Side-chain replacements in a minibinder against a Microbotryomycetes protein

A surface that mixes oily and charged side chains poses two problems at once: a binder must cover the nonpolar groups while leaving no buried charge without a partner. The site here, on the NADH:ubiquinone oxidoreductase intermediate-associated protein 30 domain-containing protein from Microbotryomycetes, is such a surface. A helical stretch bearing aromatic residues, leucines and lysines lies beside two arginines on strands and several loops rich in glycine and proline.

Target sequence: MSAWKNYLSRSIDHLKASSQQVLRASPEIPNGAVLPLVSLTTPDDIANFALGCDADLGGRSTVHLDLGPEGKGRFYGTLSNDLNPGRRKPGVVERGGYAGFRNKQRTSLFGTQTWDTSLHDFLRLRVRSSGDGMRYFVNIQTEGPVRSDLFQHRLWLPSPPTDTSPHSWTDVLIPFSDFALTNSGDLSATQLDMLRTEVRTVGISVLGPLEGRYELGVERIDAVRLEGDEAQRAREGRLEGLPEQRGADGEKL

Starting binder, 65 residues: SSEWNQYSDIQRENIFKNLLGELKAFQPGKSPEEKQKLLDDYREVVGKFVDAEDLESLLKKYYKN

The predicted pose of the binder on its target:
Amino acid sequence: MSAWKNYLSRSIDHLKASSQQVLRASPEIPNGAVLPLVSLTTPDDIANFALGCDADLGGRSTVHLDLGPEGKGRFYGTLSNDLNPGRRKPGVVERGGYAGFRNKQRTSLFGTQTWDTSLHDFLRLRVRSSGDGMRYFVNIQTEGPVRSDLFQHRLWLPSPPTDTSPHSWTDVLIPFSDFALTNSGDLSATQLDMLRTEVRTVGISVLGPLEGRYELGVERIDAVRLEGDEAQRAREGRLEGLPEQRGADGEKL
Amino acid sequence: SSEWNQYSDIQRENIFKNLLGELKAFQPGKSPEEKQKLLDDYREVVGKFVDAEDLESLLKKYYKN
């Protein structure tokens, strides 16, 4: 089976698992199993994030981050594949738009501050899908030798359980081991383990080539340690094989 | 498949939109022949899960490029 067919098959399996996740009760997590990373519940929280989008490179996408009506982070805007008129090239398929946010670098008299997540096997995100079908990614930077290195994983959002009971807020779990190293939007030829003792930033991005309005509720991102059957189920749901490709042209896997 | 029909309308729409997003993410930089092959393979694999009539109706509705 081709790499594209294998990727589709695995994506279907992940979406089935994500769509069923909302019906399970979450287990109580013991004290000390959670390392808070970022919270998006106060104006001061929002002020600690840096935003970016393709407008920085002559694109037309927009990005906003504020407190939504429920007092929790709201990441939204419009994705566009358009570029300023002088930047298009004949016969070249346009790059997809992008937008994103991450925590600002935290510095002190002793240098850049980081999180030590080595005792926590999973990233946990508390999010609310708008059902827009956009391609969201979770992004992690560490204190590695190449500052542009980016560890990425697709943020697969669970579906509501019924047409008349839209899911409001849910937890999404991603094993740290499932993140793929990329550099400048391309999959790194050499895959390295994430330096989990020195996590510098966490953030979320949305990527094209789908266009239109996007919106994602984001309350918090934590590092957690899961135990027993829940940890096993979370590991079993990960995608195998080809990491997602990001780049100007959406190049091959 | 019978599993597809057990999902709600909202769940089916979310699942389809995500899968369509992946099809579109692989389109840039491809020739027309390569794009057609991506779509043919998409129909083959996704069609094992999504009923064929629903798949073609949803592609007609949401995939015009």

All structures and outcomes come from computer prediction, without experimental confirmation. Each design is made from, and compared with, the best so far, called the reference.

The first design has methionine in place of Ile15, on the binder's second helix, and tyrosine in place of Leu38, on its third. As long as both are included, the binder is predicted to outbind the start. Position 15 still rests on target Leu15, and position 38 keeps its packing and backbone hydrogen bond with target Trp4, so these contacts do not explain the gain. Both replacements carry forward.

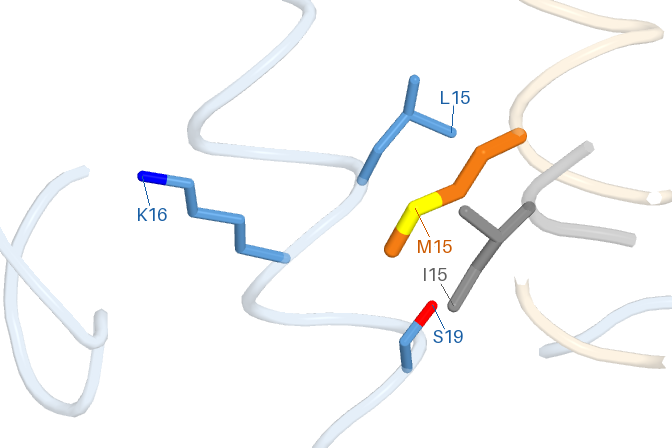
Methionine (orange) in place of binder Ile15 (gray), with target Leu15, Lys16 and Ser19 in blue. Only one of the repeated predictions is pictured each time, with dashes for its possible hydrogen bonds; a bond that most other predictions lack is treated as absent in the text.

Next come glutamate in place of Gln11 and tyrosine in place of Leu19, both on the second helix. Basically, the pair pushes predicted binding far downward. In the reference, Gln11 hydrogen-bonds to the backbone of target Ser19, and Leu19 lies against target Leu15. The new binder cannot be placed reliably, though crowding by the larger tyrosine is a plausible cause.

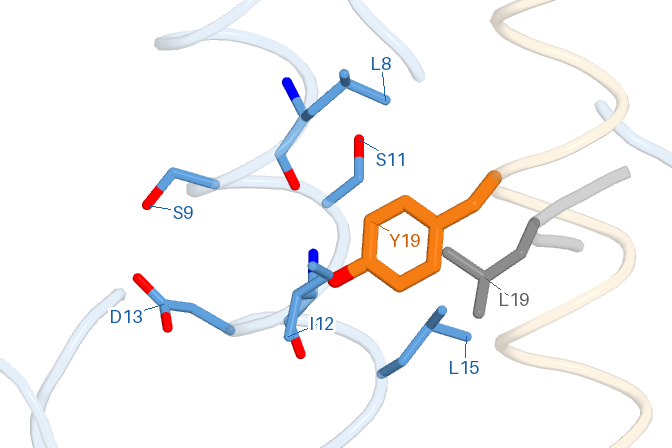
Tyrosine in place of binder Leu19, overlaid on the earlier pose, with target Leu8, Ile12 and Leu15.

Leucine in place of Lys24 on the second helix, with phenylalanine in place of Tyr42 on the third, makes a tighter binder in the prediction. Position 24 still meets target Pro209, and position 42 still meets target Trp4 and Leu8. Each replacement removes a polar group beside nonpolar partners, which may make burial cheaper, but their contributions cannot be separated. This design becomes the reference.

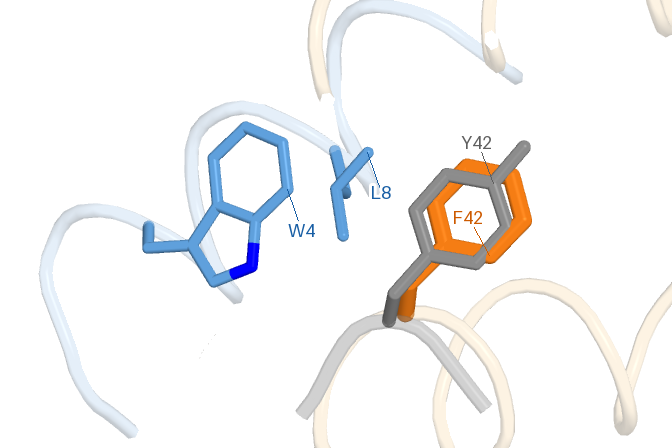
Phenylalanine in place of binder Tyr42, with target Trp4 and Leu8 and the old binder overlaid on the new pose.

With tyrosine in place of Asn14 and arginine in place of Leu23, both on the second helix, the binder is expected to fall far short of the reference. Asn14 ordinarily hydrogen-bonds to the backbone of target Gly131, and Leu23 covers target Trp4. No dependable complex emerges. The ring may crowd the target loop, or arginine may bring charge into an oily contact.

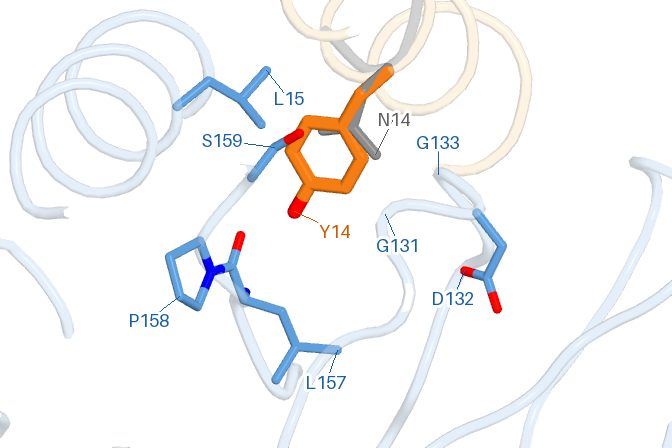
Tyrosine in place of binder Asn14, overlaid on the earlier pose, with target Gly131, Asp132 and Gly133.

Further along that helix, asparagine in place of Glu22 and leucine in place of Phe26 send computed binding sharply downward. Glu22 forms salt bridges with target Arg135 and Arg154; the shorter, neutral asparagine loses both, though it still hydrogen-bonds to target Tyr7. Leucine keeps the contact with target Trp4 but loses Tyr7, and the binder shifts. Either loss could matter.

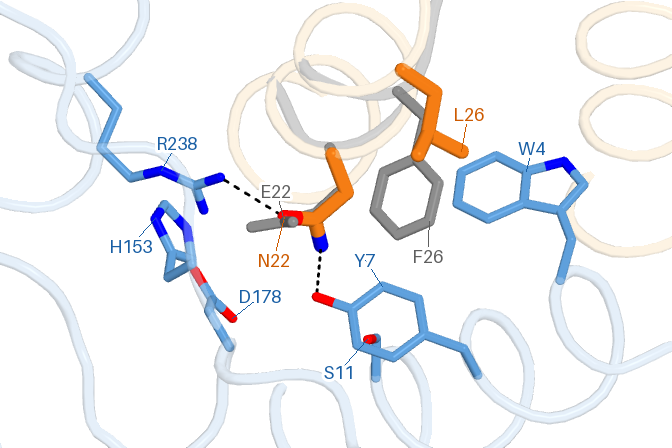
Asparagine and leucine in place of binder Glu22 and Phe26, with target Trp4, Tyr7 and Arg238 in the new pose.

Valine in place of Phe42 and tyrosine in place of Glu44, both on the third helix, are predicted to make a much looser binder. The reference uses Phe42 against target Trp4 and Leu8, and pairs Glu44 with target Lys5. The new arrangement is uncertain, but valine presumably fills less space, and tyrosine lacks the charge for a salt bridge.

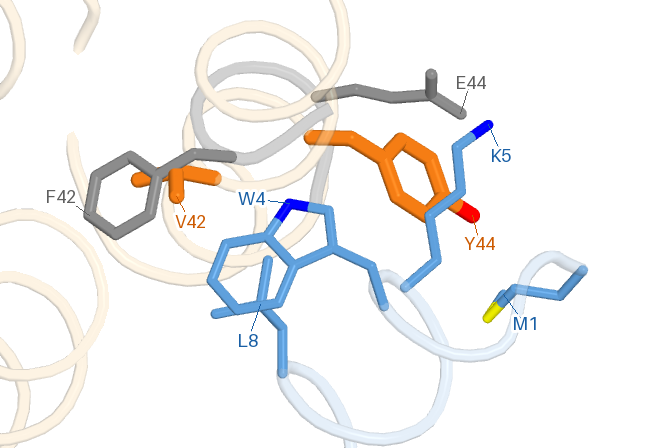
Valine and tyrosine in place of binder Phe42 and Glu44, overlaid on the earlier pose, with target Trp4, Lys5 and Leu8.

As long as it carries phenylalanine in place of Leu24 and valine in place of Phe49, the binder is predicted to underperform the reference badly. Position 24 keeps touching target Pro209. On the third helix, Phe49 spans target Ile12 and Lys16, whereas valine reaches only Ile12. Binder Glu3 also stops packing against that lysine, so poorer coverage there may contribute.

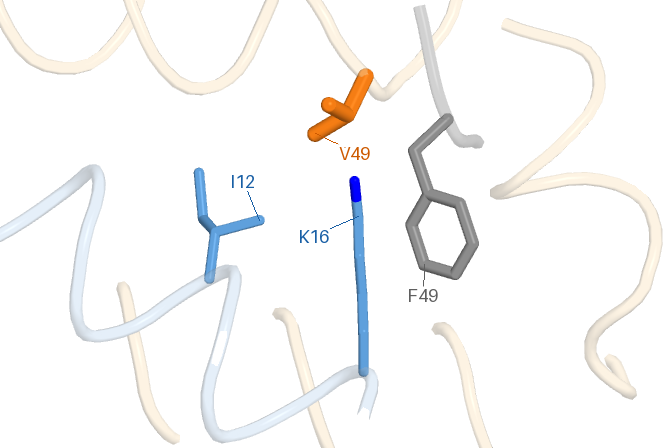
Valine in place of binder Phe49, with target Ile12 and Lys16.

Serine in place of Tyr38 and asparagine in place of Val45, on the third helix, drive modelled binding far downward. Tyr38 normally lies on target Trp4, and Val45 sits among target Lys5, Leu8 and Ser9. No trustworthy placement is found, perhaps because small polar side chains cover this largely nonpolar face poorly.

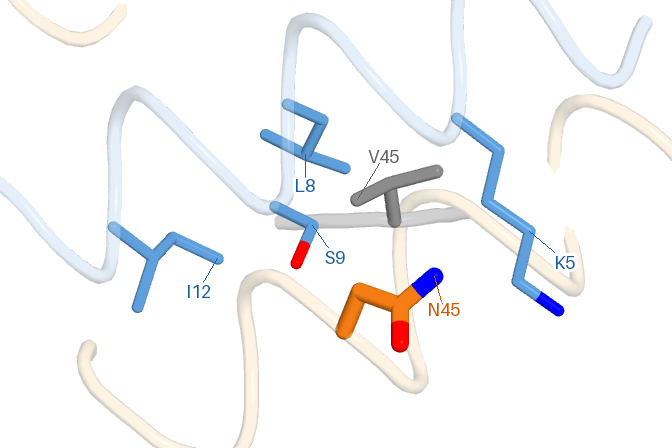
Asparagine in place of binder Val45, with target Lys5, Leu8, Ser9 and Ile12.

In the binder's loops, isoleucine in place of Ser8 and glutamate in place of Pro28 are expected to loosen binding greatly. Ser8 hydrogen-bonds to the backbone of target Pro161, which an isoleucine side chain cannot do. Pro28 has no consistent target partner, although it may shape its own loop. The complex is too uncertain for contacts to settle the cause.

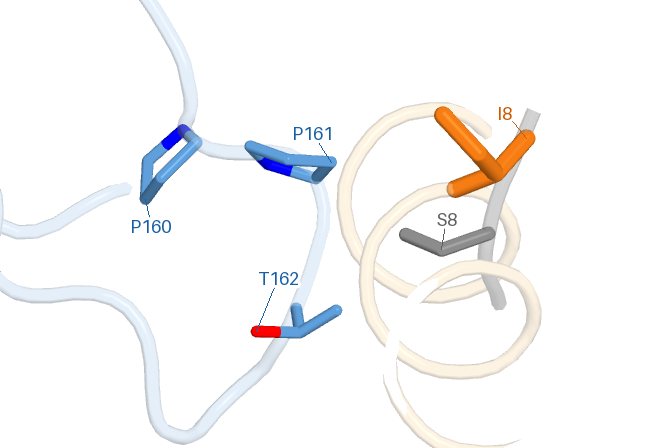
Isoleucine in place of binder Ser8, overlaid on the earlier pose, with target Pro160, Pro161 and Thr162.

Given leucine in place of Asn18 and threonine in place of Tyr38, the binder is predicted to trail far behind the reference. Asn18, on the second helix, hydrogen-bonds to target Arg154 and fits against target Leu15, Gly133 and Trp156; leucine only grazes the surface. Threonine keeps the backbone hydrogen bond to target Trp4 but loses the packing. Both changes plausibly weaken the fit.

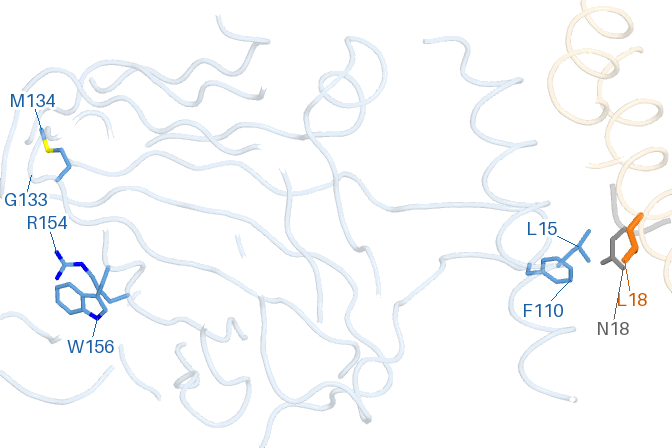
Leucine in place of binder Asn18, with target Leu15, Gly133, Arg154 and Trp156.

Glycine in place of the binder's Asn14 and leucine in place of its Tyr38 push predicted binding far upward. Leucine, the starting residue, makes the same kinds of contact with target Trp4 as tyrosine. Glycine only brushes target Gly131 and Gly133, while binder Asn18 gains hydrogen bonds to the backbones of target Gly133 and Met134, and binder Leu24 reaches target Leu210. Removing a side chain may let the helix settle closer, though neither replacement is tested alone. Both enter the reference.

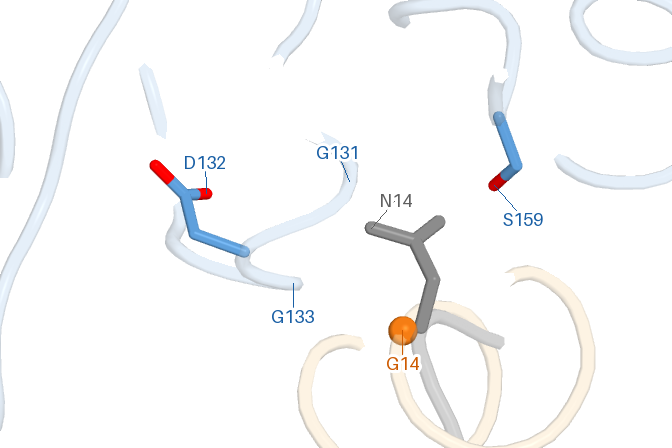
Glycine in place of binder Asn14, with target Gly131, Asp132, Gly133 and Ser159.

Tyrosine in place of Glu22 and proline in place of Phe26 make the binder far looser by computation. The reference's Glu22 pairs with both target arginines, and its Phe26 lies against target Trp4 and Tyr7. No reliable structure shows what follows, but tyrosine removes the charge, and proline, lacking a backbone amide hydrogen, may distort the helix.

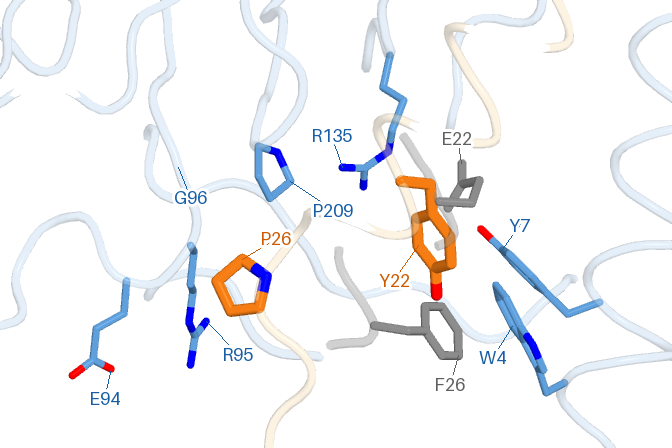
Tyrosine and proline in place of binder Glu22 and Phe26, overlaid on the earlier pose, with target Trp4, Tyr7 and Arg135.

With methionine in place of Gln11 and tyrosine in place of Phe26, the binder is expected to underperform the reference by a wide margin. Gln11 now touches target Ser159, and methionine adds target Ser19, Leu23, Pro160 and Pro161. Tyrosine keeps target Trp4 but loses Tyr7, possibly because its hydroxyl fits poorly. A broader footprint does not guarantee a better design.

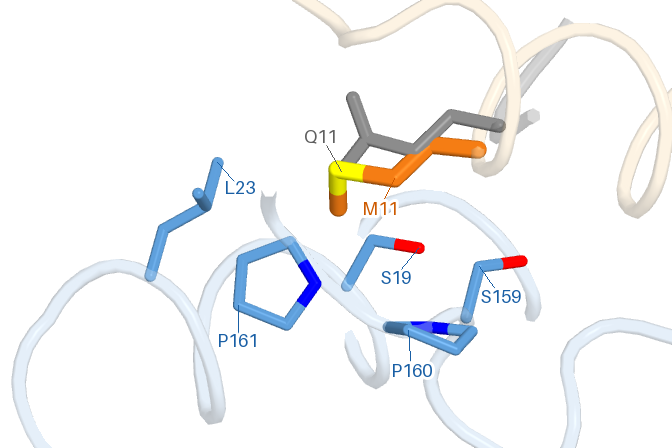
Methionine in place of binder Gln11, with target Ser19, Leu23, Ser159, Pro160 and Pro161.

Basically, phenylalanine in place of the binder's Lys17 and glycine in place of its Phe42 pull predicted binding steeply downward. Lys17, on the second helix, hydrogen-bonds to the backbone of target Asp132 and leans on target Gly133 and Leu210; Phe42 covers target Leu8. The new placement is unresolved. Phenylalanine's ring cannot donate that bond, and glycine may leave a cavity or destabilize the third helix.

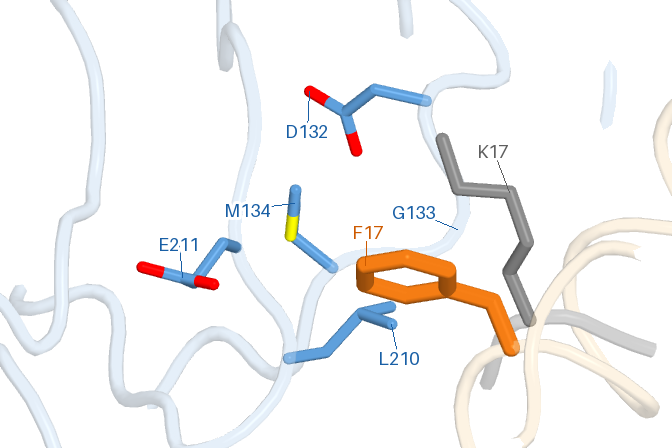
Phenylalanine in place of binder Lys17, overlaid on the earlier pose, with target Asp132, Gly133 and Leu210.

Glutamine in place of Glu22 and phenylalanine in place of Ala25, on the second helix, are predicted to give a much looser binder. Glutamine resembles glutamate in size and still hydrogen-bonds to target Tyr7, but both salt bridges disappear. Ala25 skims target Arg135 and Pro209, whereas phenylalanine meets target His153 and Arg154 with the binder sitting differently. Lost charge, added bulk or both could be responsible.

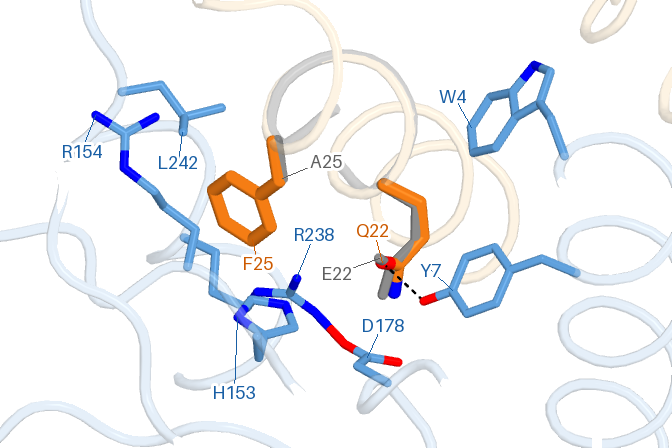
Glutamine and phenylalanine in place of binder Glu22 and Ala25, with target Tyr7, His153 and Arg154 in the new pose.

As long as it has lysine in place of Glu3 and proline in place of Glu22, the binder is expected to fare far worse than the reference. Glu3, on the first helix, normally pairs with target Lys16, and Glu22 with the target arginines. No convincing complex results. Lysine may repel its would-be partner, while proline removes a charge and may kink the second helix.

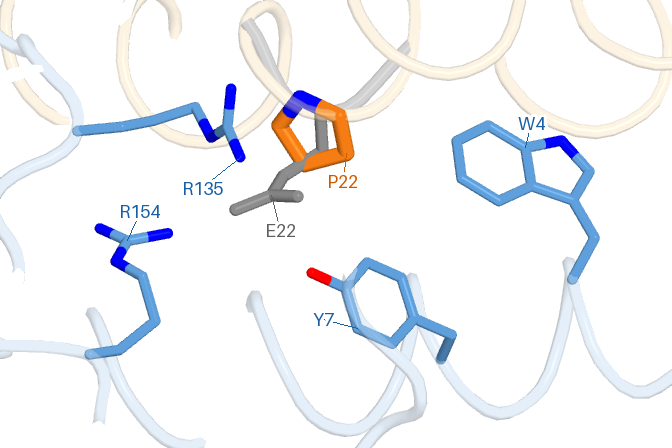
Proline in place of binder Glu22, overlaid on the earlier pose, with target Tyr7, Arg135 and Arg154.

The best design overall is the eleventh, predicted to bind far better than the start and modelled with a confident interface. It differs from the start by glycine in place of Asn14, methionine in place of Ile15, leucine in place of Lys24 and phenylalanine in place of Tyr42.

Final sequence: SSEWNQYSDIQREGMFKNLLGELLAFQPGKSPEEKQKLLDDFREVVGKFVDAEDLESLLKKYYKN

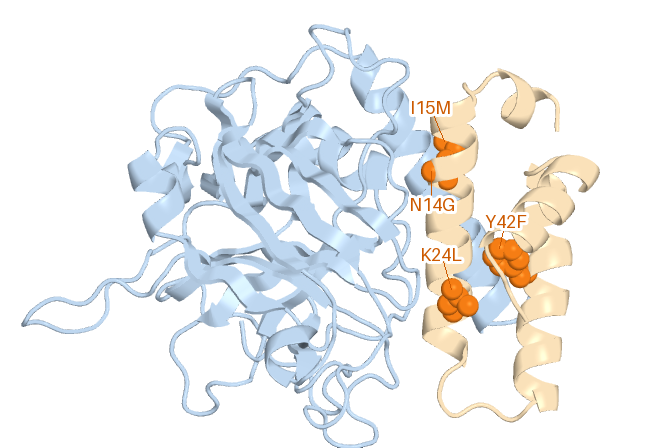
The whole final complex, with the target pale blue, the binder pale orange and side chains that differ from the start as orange spheres.

The predictions favor a nonpolar binder face against the target's helical stretch: Leu23, Phe26 and Leu38 around target Trp4, Phe42 and Val45 on target Leu8, and Met15, Leu19 and Phe49 along target Ile12, Leu15 and Lys16. Binder Leu24 adds cover over target Pro209 and Leu210. They also favor matched polar groups: binder Glu22 for target Arg135 and Arg154, binder Lys17 and Asn18 for the target's loop backbone, and acidic binder residues at 3, 41 and 44 for the target lysines. Small side chains appear to suit binder positions 14 and 25.

Because replacements come in pairs, these individual preferences remain inferences. Taken together, the predictions argue against neutralizing binder Glu22, replacing Phe26, shrinking Phe42 or Phe49, adding polar groups to the oily face, or putting proline in the second helix.